The target was an HTH hxlR-type domain-containing protein from Legionellales, possibly represented by a single domain. Its binding site lay mainly along two strands and the loop between them, with neighbouring helices at one edge.

Target sequence: MSHPHYSVYNEKCPSQNVLEGISDKWSILVISLLSQKIYRFGELKREIGGISPKMLTQTLLKLERYGFVQRQSYPVLPMKVEYSLTRLGKELSAILVLLTRWTETNMDKIINAEKTFCEQRLGCHA

Starting binder, a nanobody (VHH): QVQLQESGGGLVQPGGSLRLSCAASGFTVSSSPMNWVRQAPGEGREWVSSINAGGGFTIYADSVKGRFTIARDNVKNTLYLLMDSLKSDDTAVYYCARDVTPNPDQHEGKFSWGQGTQVTVSS

Predicted complex (target, then binder):
């Protein structure tokens, strides 16, 4: 479709909901881990510091609903349940991994900018 | 009541083909991920293939990839396993299994099972 039928700048366009759904911290971290390997629920929970089981569940259901993540249960012992990226999820992960790497690489600059902003304004604690 | 009934098994020569059917009742076959599993004499169960509820994702064990095809017919409410290039190693009872796992935080899958159909590949 060569048409401008989807725009993230249009509040009525469903692409805004998808953009919001993939932009949260937990979705980015889940997709980034799944780009490395297949994970079980407990492994994802352990790797993502601070995520609750409820939040991980909600995140995985959302990502599965959008077609980025697939759940596979195996009806043989040990009857494990695994999560992996779909092809569409792998395409998205290439972008999101760049975002996480950029964030990590630029933390000193960001911390310094925050410090400078606080030092120029009353009420900040250094 | 929920039931899964496999059929289509039998005796076939090596290199032959067979189509297994799994008729579902009490639920819509497209409402859950569905699986084929086999068990050879004296061995544990071996996962064969899965299809997701939407039908857009299929996955196969390495031992059958390229030879077996999982499919379903939503009008007949039936899951299929199309088996080509059969080998003596494929001799087993074949089961279909419905994934009824309720939540992502379950560390073990939950399944409902059919009774199985025997496939014998004579050498």
């Amino acid at each position: 479709m060569s048409h401008p039928h989807y725009s993230v700048y249009n509040e009525k366009c469903p692409s805004q909901n998808v953009l919001e759904g993939i932009s949260d911290k937990w979705s980015i971290l889940v997709i980034s881990l799944l780009s490395q390997k297949i994970y079980r629920f407990g492994e994802l929970k352990r790797e993502i510091g601070g995520i609750s089981p409820k939040m991980l569940t909600q995140t995985l259901l959302k990502l599965e609903r959008y077609g980025f993540v697939q759940r596979q249960s195996y009806p043989v012992l040990p009857m494990k349940v695994e999560y992996s990226l779909t092809r569409l999820g792998k395409e998205l992960s290439a972008i999101l991994v760049l975002l996480t790497r950029w964030t990590e690489t630029n933390m000193d600059k960001i911390i310094n900018a925050e410090k400078t902003f606080c030092e120029q304004r009353l009420g900040c604690h250094a | 009541q929920v039931q899964l009934q496999e059929s289509g098994g039998g005796l076939v020569q090596p290199g032959g083909s067979l189509r297994l059917s799994c008729a579902a009742s009490g639920f819509t076959v497209s409402s859950s991920p569905m699986n084929w599993v086999r068990q050879a004499p004296g061995e544990g169960r071996e996962w064969v293939s899965s299809i997701n509820a939407g039908g857009g994702f299929t996955i196969y064990a390495d031992s059958v990839k390229g030879r077996f095809t999982i499919a379903r017919d939503n009008v007949k409410n039936t899951l299929y396993l199309l088996m080509d290039s059969l080998k003596s190693d494929d001799t087993a009872v074949y089961y279909c299994a419905r994934d009824v796992t309720p939540n992502p935080d379950q560390h073990e899958g939950k399944f409902s099972w059919g009774q199985g159909t025997q496939v014998t590949v004579s050498s």

None of these nanobodies was made or assayed, and both their structures and their binding outcomes were computed. Numbering is sequential along each chain.

At the outset, binder residues N35, V37, W47, A97, F111 and W113 gathered around P75 in the target loop. Binder S50 and D99 hydrogen-bonded to target strand residues Q72 and S73, respectively, while P104 of CDR3 reached the target helices at F41, T57 and L61. Each step mutated the incumbent, meaning the best design so far.

## Step 1: positions 103 and 107

N103->D + H107->V, both in CDR3, was predicted to be neutral. Binder N103 had only grazed target R71, whereas the aspartate made a backbone hydrogen bond to it. Valine at 107 stayed as loosely associated with target M79, K80 and V81 as histidine had been, and also brushed R40. The extra bond brought no evident net gain, and the starting design remained the incumbent.

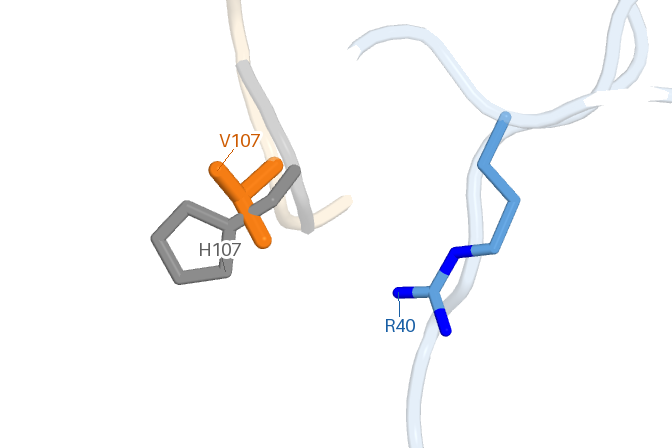
H107->V near target R40, with the old side chain gray, the new one orange and the target's residues blue. The close-ups each come from a single predicted structure, whose polar contacts are dashed; the text counts only contacts that most of the models share.

## Step 2: positions 57 and 108

The variant F57->H + E108->V was predicted to bind about as well as the incumbent. In CDR2, histidine rested against target Q70 as phenylalanine had, one flat ring replacing another. In CDR3, valine settled on target M79, where glutamate had skimmed P78, M79 and V81. Neither mutation was kept.

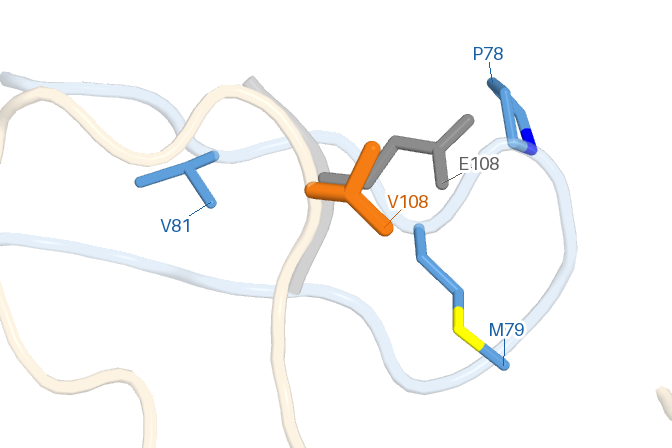
E108->V beside target P78, M79 and V81.

## Step 3: positions 105 and 107

D105->G + H107->E was predicted to improve binding. Glycine gave up the aspartate's packing against target F41, while glutamate replaced the histidine's marginal contacts with a hydrogen bond to the backbone of target G42. Nearby, binder P102 gained a backbone hydrogen bond to target R71, and binder P104 packed against target Y83.

A carboxylate is a good partner for an exposed backbone NH, and glycine may have let CDR3 settle differently, but the two contributions could not be separated. Both mutations entered the incumbent.

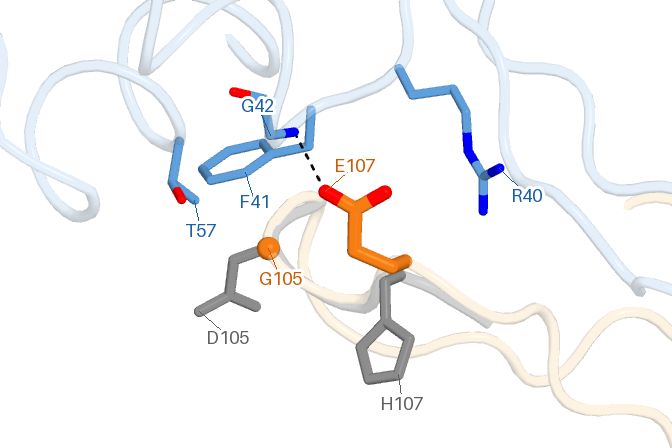
D105->G + H107->E with target R40, F41, G42 and T57.

## Step 4: position 109

G109->P gave a far better predicted binder. This CDR3 glycine had made a backbone-to-backbone hydrogen bond with target M79. Proline, which has no amide hydrogen, instead laid its ring against target S73, M79, K80 and V81.

Other contacts shifted too. Binder D99 gained a salt bridge with target R71, and the backbone bond to that arginine passed from binder P102 to P104, which lost its packing on target F41 and T57. The ring probably both filled space against the strands and stiffened CDR3. Proline was carried forward.

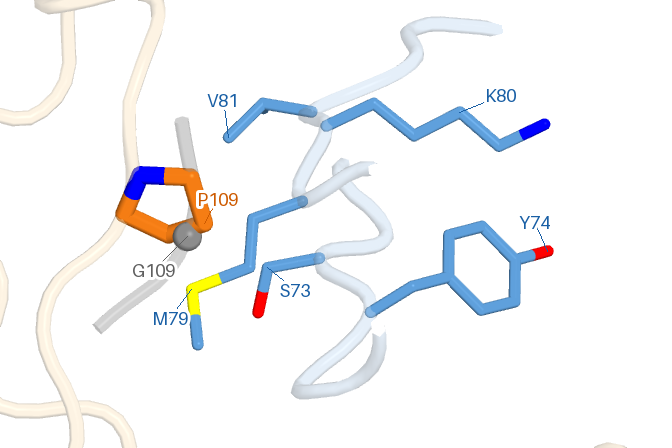
G109->P with target S73, Y74, M79, K80 and V81.

## Step 5: positions 52 and 57

With N52->Y + F57->I in CDR2, the nanobody was predicted to bind far worse. Tyrosine packed against target Q70 and Q72, where asparagine had made no steady contact, and position 57 still only grazed Q70. Although some other packing appeared, binder P104 lost its backbone hydrogen bonds to target R71 and Y83, and binder E107 lost its bond to target G42.

The reshaped CDR2 may have shifted the binder at the expense of CDR3, though neither mutation could be blamed alone. The incumbent stood.

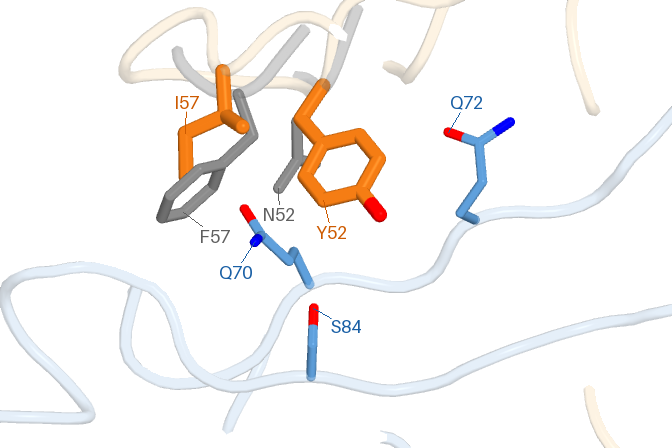
N52->Y + F57->I near target Q70, Q72 and S84, with the old binder laid onto the new pose.

## Step 6: positions 35 and 111

N35->I + F111->N was predicted to be strongly deleterious. In the incumbent, N35 of CDR1 touched target P75, and F111 of CDR3 covered target S73, Y74, P75 and M79. The variant could not be placed reliably on the target, so its contacts were unknown. Exchanging a broad aromatic face for a small amide plausibly undermined the seat for the target loop, but isoleucine may also have contributed. Both were discarded.

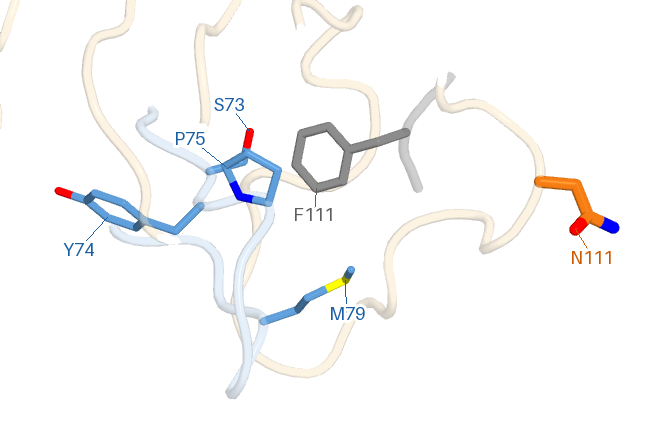
F111->N near target S73, Y74, P75 and M79, with the variant laid onto the earlier design's pose.

## Step 7: positions 57 and 99

F57->T + D99->E was predicted to impair binding. Threonine lost the faint contact with target Q70, while glutamate preserved the salt bridge to target R71 and the hydrogen bond to S73. Despite new packing by binder I59 and P104, the backbone bond from P104 to target R71 disappeared, and binder P109 and F111 lost contact with target K80 and S73, respectively. The longer acid may have displaced CDR3, although its effect was not isolated. The incumbent was retained.

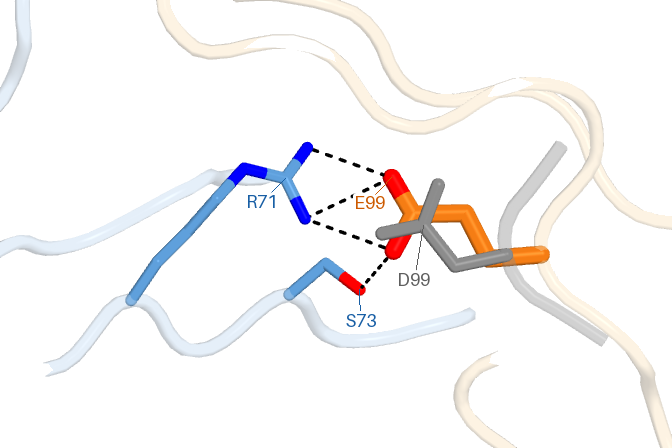
D99->E with target R71 and S73.

## Step 8: position 33

P33->Q yielded a better predicted binder. Proline at this CDR1 position had made no lasting contact with the target. Glutamine lay against target Q72 and hydrogen-bonded to both the backbone and the side chain of S73. Its amide can donate and accept hydrogen bonds at the end of a flexible arm, which likely suited this polar stretch of strand. The variant became the incumbent.

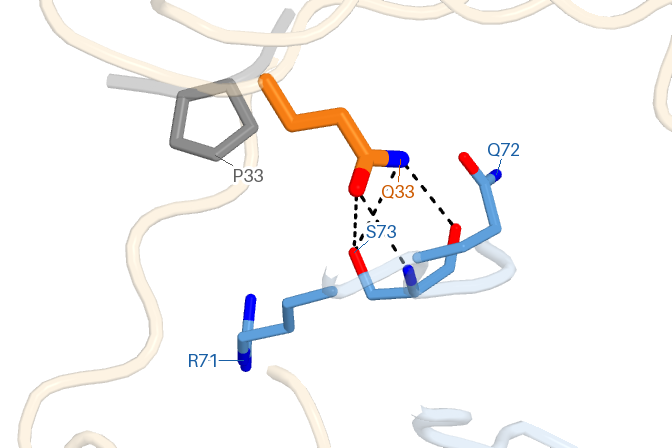
P33->Q beside target R71, Q72 and S73.

## Step 9: position 107

After E107->F, the nanobody was predicted to bind worse. Phenylalanine packed against target F41, as glutamate did in the incumbent, but its side chain could not hydrogen-bond to the backbone of G42. Binder P109 also lost contact with target K80, while binder A97 gained one with target P75. The result suggested that the polar bond mattered more than an aromatic neighbour for F41, and glutamate stayed.

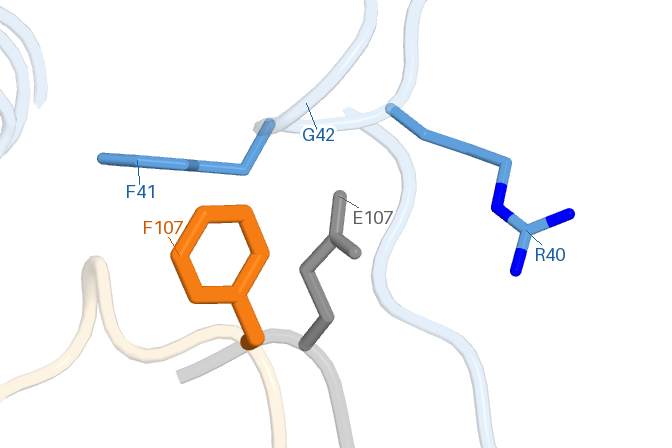
E107->F with target R40, F41 and G42.

## Step 10: position 109

P109->L was predicted to be deleterious. Leucine met the same target residues as proline, namely S73, M79, K80 and V81, and binder I59 gained packing on target Q72. The contacts therefore did not explain the decline. One possibility was the loss of the backbone restraint imposed by the proline ring. The incumbent was unchanged.

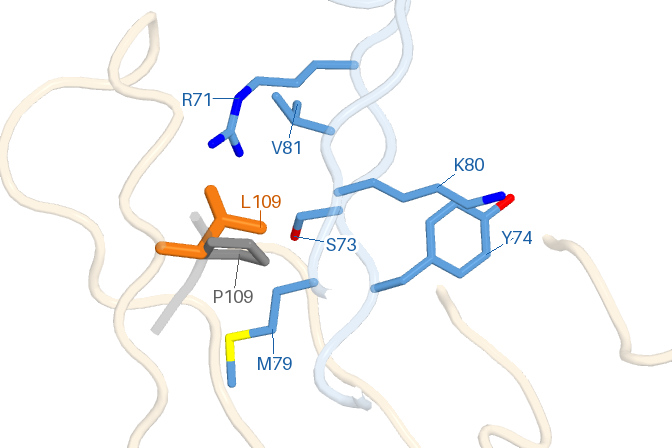
P109->L among target R71, S73, Y74, M79, K80 and V81.

## Step 11: position 33

Q33->L made a poorer predicted binder. Leucine was large enough to lie against target Q72 and S73, but could not reproduce the glutamine's hydrogen bonds to S73. Around target P75, binder A97 gained contact and W47 lost it. Nonpolar bulk appeared to be an inadequate substitute for the amide, so glutamine was kept.

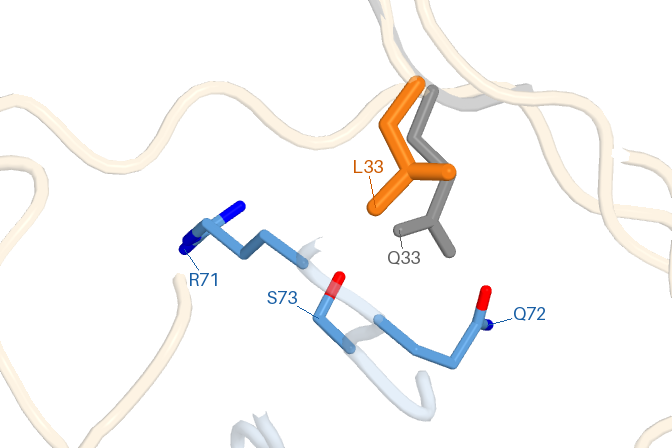
Q33->L beside target R71, Q72 and S73.

## Step 12: position 99

D99->L was predicted to impair binding severely. Aspartate had supplied a salt bridge to target R71 and a hydrogen bond to S73, whereas leucine merely rested on S73. Binder Q33 also lost its bond to that serine's side chain, and binder E107 its bond to target G42. New contacts from binder P102 and P104 did not compensate. The aspartate, which was retained, seemed to organize a polar network extending beyond its own partners.

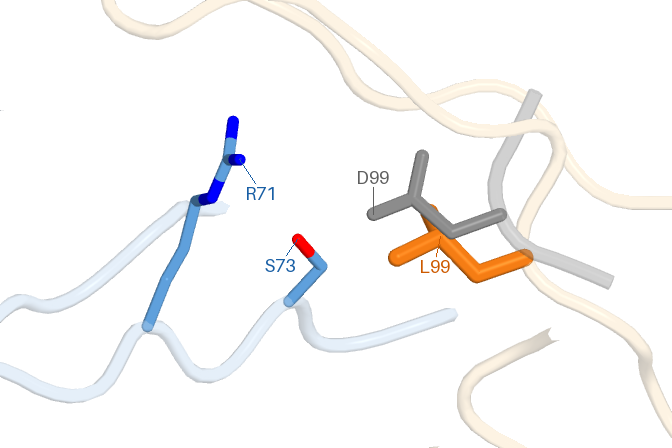
D99->L with target R71 and S73.

## Step 13: position 109

The P109->M variant was predicted to bind worse. Methionine preserved the packing on target S73, M79, K80 and V81. Elsewhere, binder P104 gained packing on target R71, and binder W47 lost its contact with target P75. Like leucine, methionine covered the patch without matching proline, strengthening the inference that the ring's compact shape or rigidity mattered. Proline stayed in place.

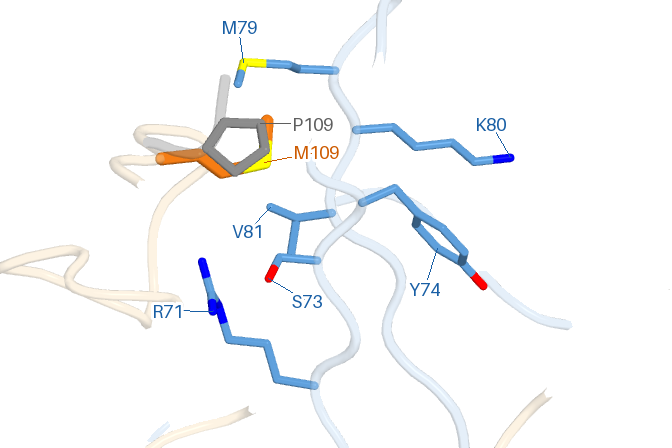
P109->M among target R71, S73, Y74, M79, K80 and V81.

## Step 14: position 35

N35->V was predicted to be deleterious. Valine touched target P75 as asparagine had, but binder W47 lost its packing on that proline, and binder F111 lost contact with target M79. A side chain branched close to the backbone may have disturbed these aromatic residues, a reading also compatible with the earlier variant carrying isoleucine here. Asparagine was kept.

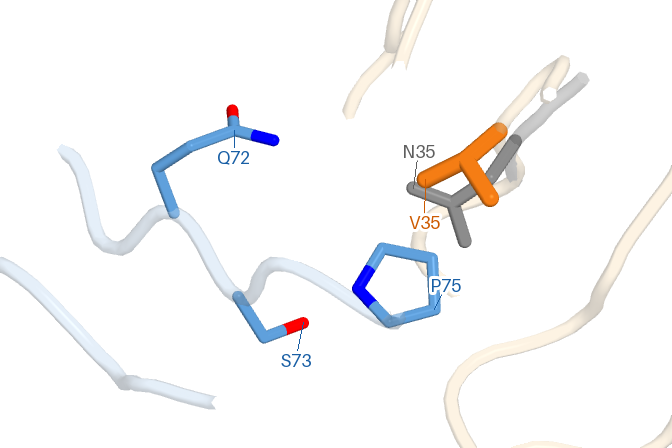
N35->V near target Q72, S73 and P75.

## Step 15: position 33

Q33->T produced a poorer predicted binder. Threonine made no steady contact with the target, forfeiting the glutamine's packing on Q72 and its hydrogen bonds to S73. Leucine had offered size without polarity, and threonine offered polarity without reach, so the position apparently needed both. The incumbent held.

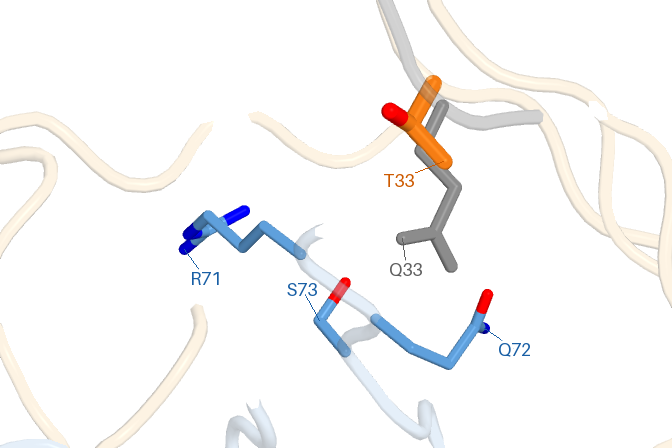
Q33->T beside target R71, Q72 and S73.

## Step 16: position 50

S50->D, in CDR2, was predicted to impair binding. Aspartate hydrogen-bonded to target Q72 as serine had, but binder Q33 no longer packed against that residue. The larger, charged group may have crowded the site or cost more to withdraw from water than a hydroxyl. The mutation was not adopted.

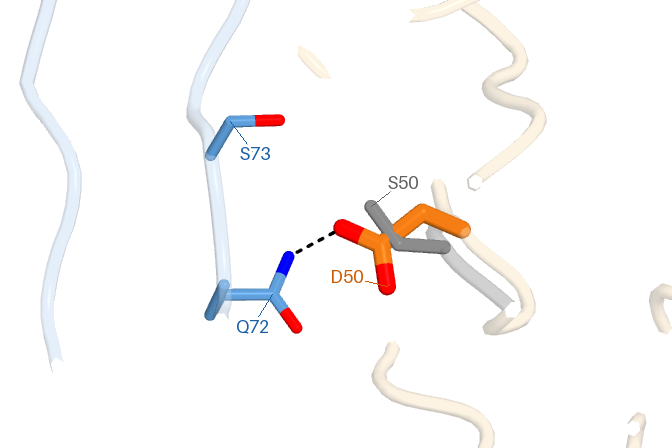
S50->D with target Q72 and S73.

## The resulting interface

The best design overall was the incumbent from step 8, carrying P33->Q + D105->G + H107->E + G109->P. It was predicted to bind far better than the starting nanobody, and its interface was modelled with confidence.

Final sequence: QVQLQESGGGLVQPGGSLRLSCAASGFTVSSSQMNWVRQAPGEGREWVSSINAGGGFTIYADSVKGRFTIARDNVKNTLYLLMDSLKSDDTAVYYCARDVTPNPGQEEPKFSWGQGTQVTVSS

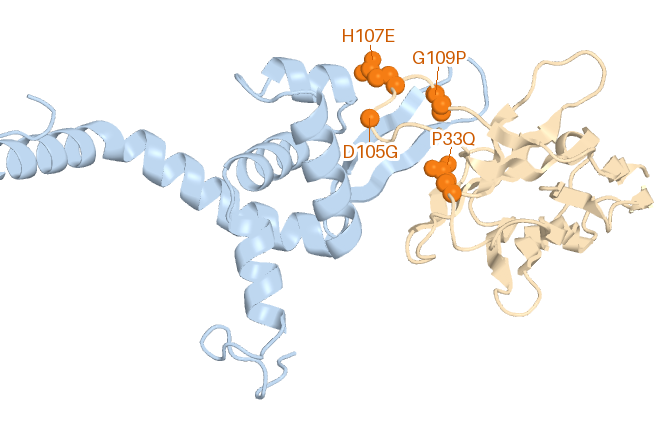
The whole final complex, with the target pale blue, the binder pale orange and the side chains that differ from the start as orange spheres.

The predictions favored a largely aromatic cradle for the target loop around P75, formed by binder W47, F111 and W113 together with V37 and N35. Along the target's polar strand, they favored a short acid at binder 99 for R71 and S73, a long amide at 33 for Q72 and S73, and a small hydroxyl at 50 for Q72. Binder N52 and F57 completed this edge at target Q70.

In CDR3, proline was preferred at 109, against target S73 and M79 to V81. Glutamate at 107, introduced alongside glycine at 105, engaged the backbone of target G42, while binder P104 met target L61 and Y83.

The predictions argued against hydrophobic replacements at binder 33, 35, 99 and 107, a short side chain at 33, aspartate at 50 and flexible residues at 109. Tyrosine at 52, glutamate at 99, a nonaromatic residue at 57 and loss of the ring at 111 were also suspect, though seen only in paired mutations. Overall, they favored well-placed hydrogen bonds and a compact proline over added hydrophobic bulk.